# A minibinder for the tyrosine-protein kinase PtkA

The target was the tyrosine-protein kinase PtkA from Mycobacteriales.

Target sequence: MTDTLVIFDLDGTLTDSAEGIVASFRHALDAVGAPVPDGDLVSMIVGPPMPHTLSRLGLGDRVDEAIAAYRADYTTRGWAMNRVFDGIPELLDDLRTAGVRLAVATSKAEPTAQRILEHFELHEHFEVIAGASPDGTRARKADVVARALELLGDVPERVLMIGDRAHDVEGAAEHGIDTVVVGWGYGREDFAGPDAARPAAHVATVDDLREVLGV

Starting binder sequence: DDKLDKKDIEFIEKFFKKYKKLLENIKSEEERKLVIKFLIAFVKYLKKRFGDDWTAVFNYFLEKFFYN

The two are predicted to dock like this:
Amino acid sequence: MTDTLVIFDLDGTLTDSAEGIVASFRHALDAVGAPVPDGDLVSMIVGPPMPHTLSRLGLGDRVDEAIAAYRADYTTRGWAMNRVFDGIPELLDDLRTAGVRLAVATSKAEPTAQRILEHFELHEHFEVIAGASPDGTRARKADVVARALELLGDVPERVLMIGDRAHDVEGAAEHGIDTVVVGWGYGREDFAGPDAARPAAHVATVDDLREVLGV
Amino acid sequence: DDKLDKKDIEFIEKFFKKYKKLLENIKSEEERKLVIKFLIAFVKYLKKRFGDDWTAVFNYFLEKFFYN
């Protein structure tokens, strides 16, 4: 019997957090007098580290002000505009009962991720909750996965990532970790086309994910 | 931070208390615009006072005040 670790992304995988992220993103751009980009904001901004996203908008010397405004608004308002995807609490219970070890690896700031998981009473399922550093030095998914493994110390032979975006696949792959991509998140466009990242599996529903994980 | 004195700490903590209260009570677009102006003024103060270190100061107190 192989000891197994499953690492979950947060936004778009465990929690449906797009509304709060978009609201605080709009607040940040208003704070610096910048226009909101056209198009599908959710697919553009939910998942990647927000400092990286804001840095790519041509804000020049206003970018640090925008990041600060985002963080101030998100930690006081946007974080609570959030909910757990249906079926997730039961999945986590079943995985724990089956002896699967659980961790979180998120591009969201680690203290905020901890607060969200505590708010939804999901934190006790996870041995480690790894997120981006508030100072921005740990922001790439690969770096956050590394932090999760470091905090665990005793990493099982079998490790699997569960995420919704291409950067989950790419970040986990830097550690030789396969990713199952969930279809209920925000990364539908990430996996279209011939050059797209290739996860180990795609699942459409939490029940499909249960079958992949053997619970 | 070696640059933080007692007056800096008191001012910054006062800002975060007021900013949180303003955010929680926004009822109109006009109120939201005022809250944004308040944040921008604070960030300009931090840039002037702490130079390149201003983001570290902002994030330190944001984490200390709201997450703990």

All structures and outcomes below are predictions from a structural model, plausible but untested by experiment.

## The alanine-rich surface

The first mutant combined Ile36Glu and Glu63Lys. In the starting binder, its parent, Ile36 on helix 2 lay against target His27 and Ala31, and Glu63 on helix 3 touched target Pro111. The predicted affinity trailed the parent's, and the changes were dropped. The mutant could not be placed reliably on the target. A carboxylate near target Asp30 or a lysine near target Arg71 might each have been repelled.

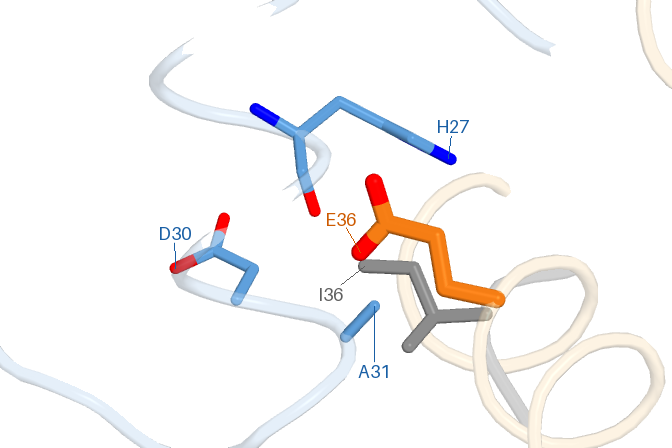
Ile36Glu, overlaid on the parent's pose beside target His27, Asp30 and Ala31, with the old side chain gray, the new one orange and target residues blue. These views use one predicted model apiece and draw its polar contacts as dashes; only those that persist from model to model count as bonds in the text.

Tyr19Phe removed the hydroxyl from a helix 1 ring that rested on target Ala72. The modelled interaction kept about the same strength, and the parent was retained. The mutant's position was uncertain, so no contacts could explain the result.

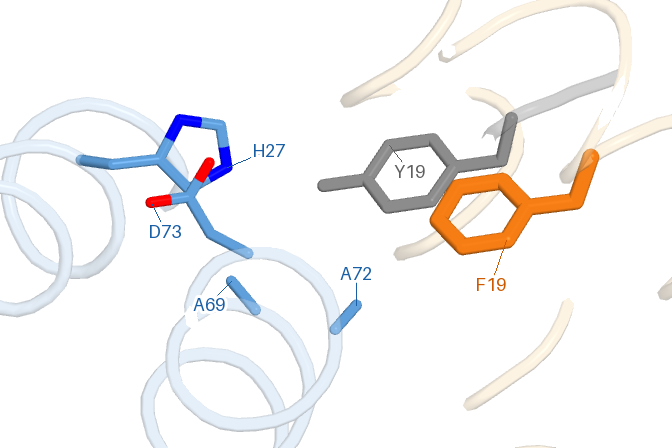
Tyr19Phe near target His27, Ala69, Ala72 and Asp73.

Lys47Arg and Leu62Trp came together. Lys47 on helix 2 formed a salt bridge with target Glu65, while Leu62 on helix 3 sat against target Arg71, Ala72 and Thr75. Predicted recognition was poorer, and neither change was kept. No dependable binding arrangement emerged. Arginine preserves the charge, so crowding by tryptophan seemed the likelier cause, though it was not tested alone.

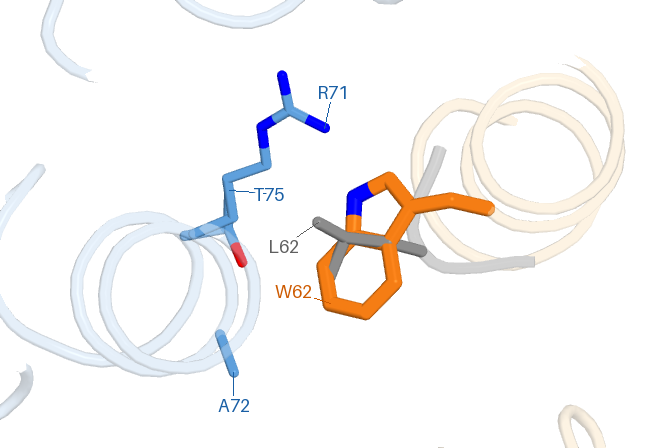
Leu62Trp beside target Arg71, Ala72 and Thr75.

## The edge near Pro111 and Pro134

Tyr67Leu replaced a helix 3 residue that touched target Thr75, Pro111 and Thr112 and hydrogen-bonded to the last. Computed binding improved, and this mutant became the parent. Leucine gave up Thr112, kept the other two contacts and reached target Arg115, while binder Lys47 gained contact with target Asp64. A compact nonpolar group apparently fitted this edge well enough to outweigh the lost hydrogen bond.

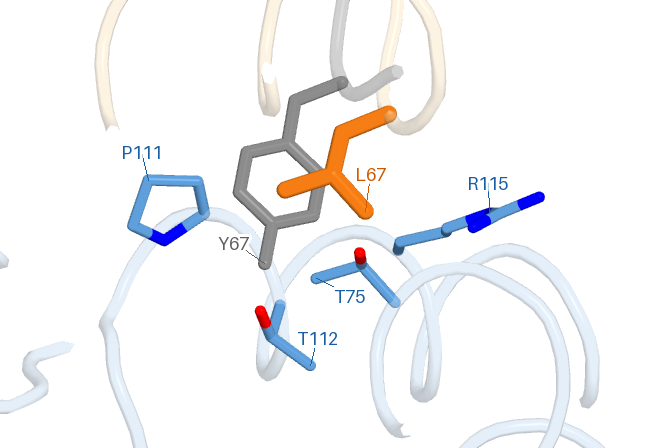
Tyr67Leu among target Thr75, Pro111, Thr112 and Arg115.

Asn59Asp altered a helix 3 amide that hydrogen-bonded to target Arg71 and the backbone of target Pro134. The predicted effect on binding was negative, so asparagine stayed. Aspartate formed a salt bridge with Arg71 but lost Pro134 entirely. A carboxylate cannot donate hydrogen bonds and is costly to remove from water, which may have outweighed the new ion pair.

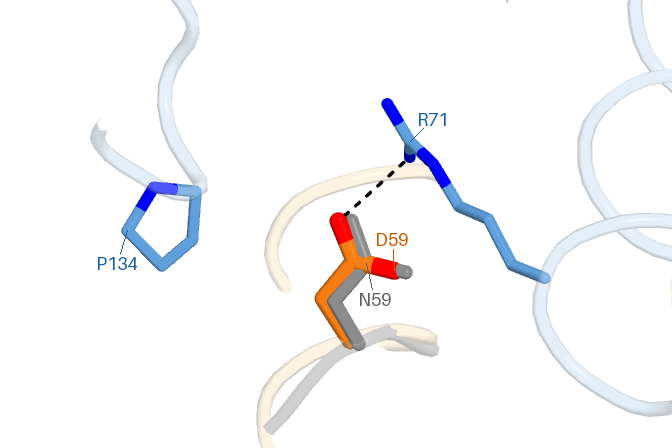
Asn59Asp beside target Arg71 and Pro134.

## Around His27 and Thr76

Ile36Phe was paired with Thr55Ser. Ile36 touched target His27 and Ala31, whereas Thr55 on helix 3 had no consistent partner. Relative to the parent, this mutant was predicted to bind far better, and both changes were carried forward. Phe36 added contact with target Asp30, Ser55 grazed target Asp135, and binder Asn59 lost its hydrogen bond to Pro134, which was evidently dispensable. The ring's broader surface may have helped, but neither change could be credited alone.

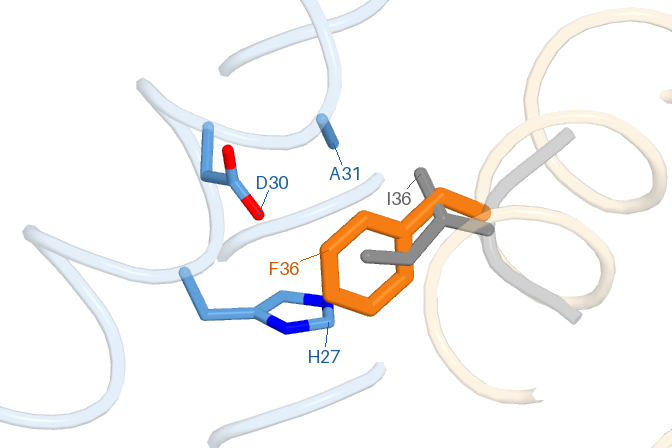
Ile36Phe against target His27, Asp30 and Ala31.

Phe36Val then shrank the side chain spanning target His27, Asp30 and Ala31. The predicted affinity roughly equalled the parent's, and Phe36 remained. Valine touched only Ala31, so the ring's extra reach seemed unnecessary in this parent, and Ser55 may have contributed to the preceding gain.

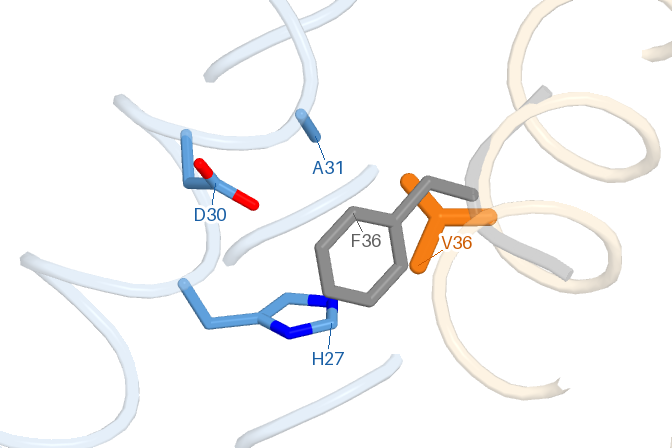
Phe36Val near target His27, Asp30 and Ala31.

Leu23Phe and Phe66Leu changed residues on helices 1 and 3 that both leaned on target Thr76. The backbone of Phe66 also hydrogen-bonded to target Arg115. The modelled interaction lost a great deal of strength, and the pair was discarded. Phe23 spread across target Asp73, Thr76 and Arg77, while Leu66 kept Thr76 without the backbone bond. A ring pressed against charged groups may have hindered their hydration, although either change could have been responsible.

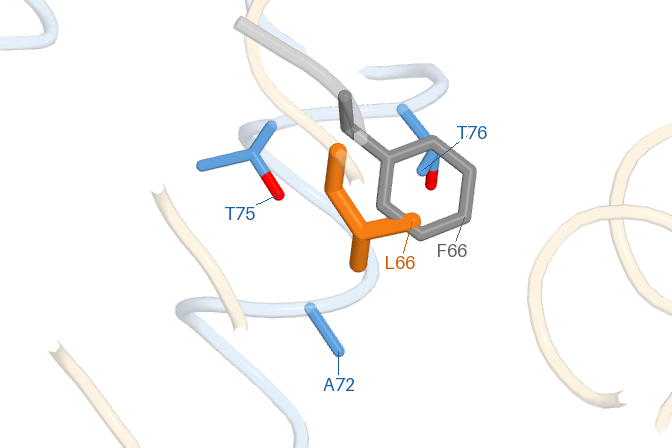
Phe66Leu near target Ala72, Thr75 and Thr76.

Tyr19Phe was tried again, now alongside Phe36, Ser55 and Leu67, with Tyr19 still resting on target Ala72. Predicted recognition was greatly improved, and the mutant became the parent. Phe19 kept the same partner, but binder Phe36 moved from target Ala31 toward Ala72, and binder Arg32 gained a hydrogen bond to target Thr76. Removing the hydroxyl perhaps let the two rings settle together around Ala72. Since the same change had earlier been neutral, its value appeared to depend on the surrounding residues.

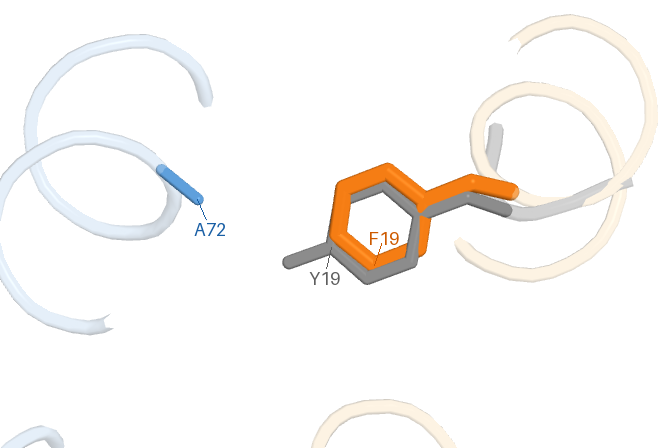
Tyr19Phe over target Ala72.

Arg32Trp replaced a helix 2 residue that formed a salt bridge with target Asp73, hydrogen-bonded to Thr76 and touched His27 and the like-charged Arg77. Computed binding worsened, and arginine was retained. Tryptophan reached only His27, to which it hydrogen-bonded. Binder Leu39 gained contact with target Ala72, but binder Lys33 no longer lay against target Asp30, and binder Glu29 approached that like charge. Losing arginine's polar network was the likely cost.

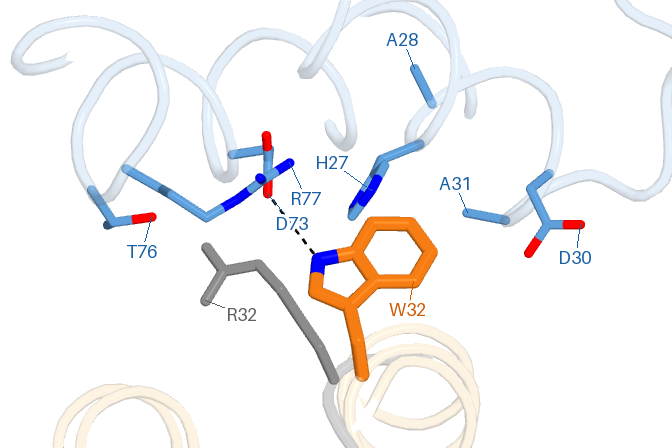
Arg32Trp amid target His27, Ala28, Asp30, Ala31, Asp73, Thr76 and Arg77.

Phe36Ser removed a ring that by now covered target His27, Ala69, Ala72 and Asp73. The predicted outlook for binding was unfavorable, and the parent stood. Serine made only a hydrogen bond to His27. Binder Arg32 lost its bonds to Asp73 and Thr76, and binder Lys33 its salt bridge to Asp30. Given that valine had been tolerated earlier, position 36 seemed to need nonpolar bulk, though not necessarily a ring.

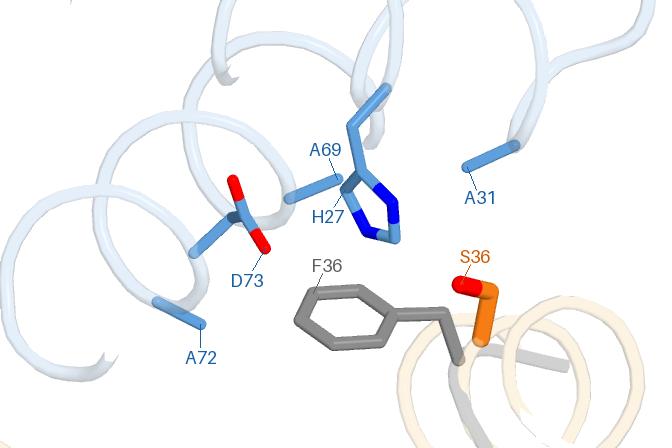
Phe36Ser near target His27, Ala31, Ala69, Ala72 and Asp73.

## The helical stretch from Asp64 to Thr76

Leu23Glu accompanied Phe66Leu, again changing the two residues on target Thr76, including the one whose backbone bonded to target Arg115. Relative to the parent, the mutant was expected to bind about equally, and it was not adopted. Both new residues touched Thr76, the backbone bond disappeared, and binder Leu39 gained contact with target Ala72 while Lys33 eased off target Asp30. Tolerance of Leu66 here pointed to Phe23 as the earlier liability, though the parents differed.

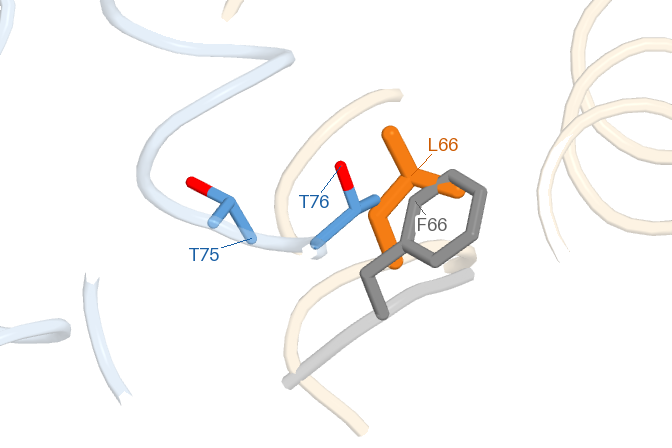
Phe66Leu beside target Thr75 and Thr76.

Phe19Met and Leu62Arg altered two residues on target Ala72, with Leu62 also touching Arg71 and Thr75. The predicted affinity fell far below the parent's, and both were dropped. The model found no convincing placement. Arginine would put a positive charge into a nonpolar contact beside Arg71, and methionine lacks a rigid ring, so either could have disrupted the fit.

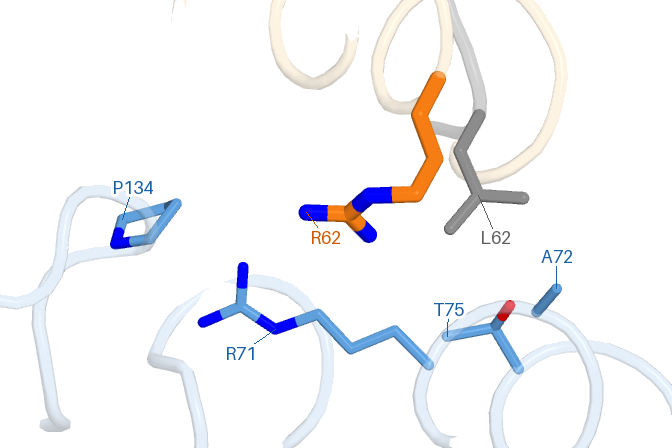
Leu62Arg near target Arg71, Ala72, Thr75 and Pro134.

Phe58Tyr added a hydroxyl to the helix 3 ring lying on target Ala68. The modelled interaction retained roughly its strength, and phenylalanine stayed. Tyrosine kept the contact and hydrogen-bonded to the Ala68 backbone, but binder Leu62 lost target Thr75. The gain and loss may have cancelled.

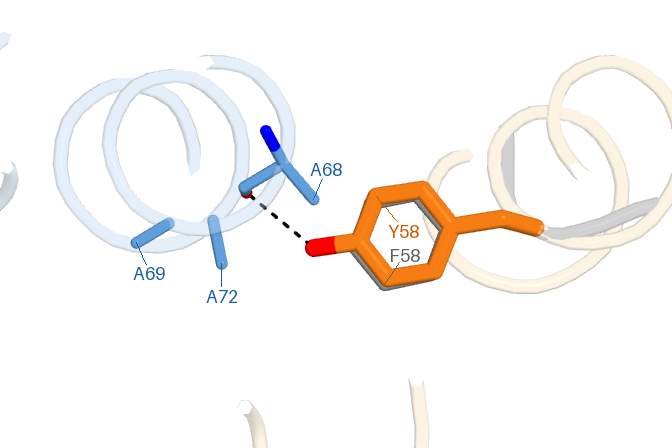
Phe58Tyr beside target Ala68, Ala69 and Ala72.

Trp54Tyr and Glu63Asp shortened two helix 3 residues. Trp54 touched target Asp64 and Ala68, while Glu63 formed a salt bridge with target Arg71 and touched Pro111. Predicted recognition was about equal to the parent's, which was kept. Tyr54 traded Ala68 for a hydrogen bond to Asp64, Asp63 kept only the salt bridge, and binder Glu29 gained a hydrogen bond to target His27. Polar bonds possibly offset the reduced packing.

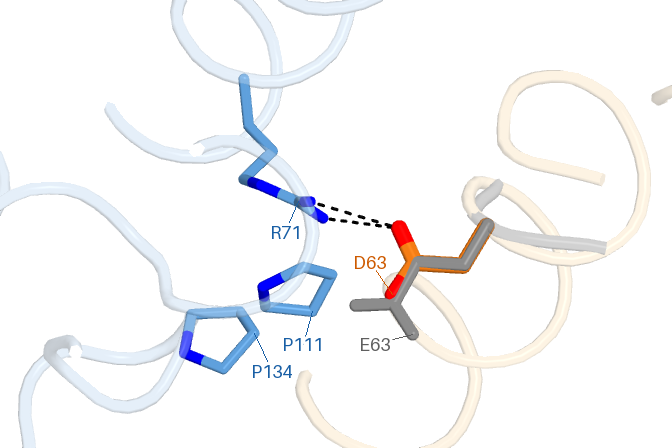
Glu63Asp near target Arg71, Pro111 and Pro134.

Lys44Arg changed a helix 2 residue lying against target Glu65. Computed binding held, and lysine remained. Arginine added a salt bridge to Glu65, which perhaps offered little because binder Lys47 already paired with that carboxylate.

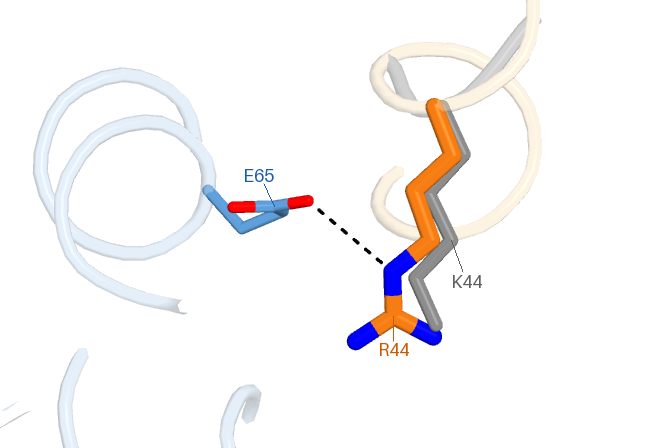
Lys44Arg beside target Glu65.

## The assembled interface

The best design carried Tyr19Phe, Ile36Phe, Thr55Ser and Tyr67Leu. It was predicted to bind far better than the starting binder, with a confidently modelled interface.

Final binder sequence: DDKLDKKDIEFIEKFFKKFKKLLENIKSEEERKLVFKFLIAFVKYLKKRFGDDWSAVFNYFLEKFFLN

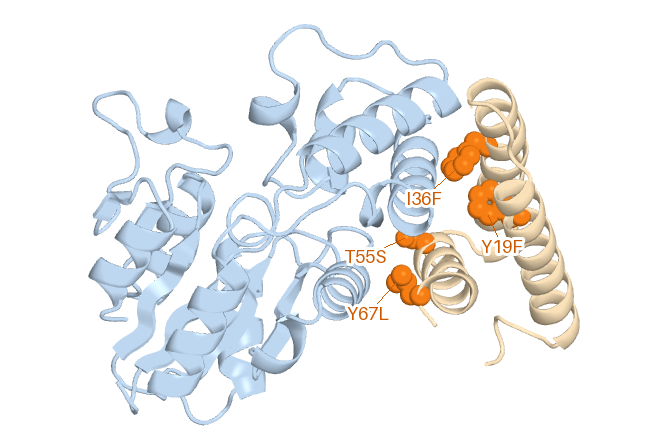
The final complex, with the target pale blue, the binder pale orange and side chains that differ from the start as orange spheres.

The predictions favored a nonpolar cover over target Ala68, Ala69 and Ala72, whose small side chains let a binder approach closely. Binder Phe19, Phe36, Leu39, Val43, Phe58 and Leu62 supplied it, with Leu67 extending toward target Pro111. Around this center they favored complementary polar groups: binder Arg32 for target Asp73 and Thr76, Lys33 for Asp30, Lys47 for Asp64 and Glu65, and a neutral Asn59 and an acidic residue at 63 for Arg71. Binder positions 44, 54, 58 and 66 tolerated conservative changes.

The predictions argued against serine at binder position 36, tryptophan at 32 and aspartate at 59. Less certainly, because these came in pairs, they disfavored glutamate at 36, lysine at 63, phenylalanine at 23, and tryptophan or arginine at 62. An added hydrogen bond or salt bridge did not by itself improve predicted binding, and the largest gain from a single change came from removing a hydroxyl beside target Ala72.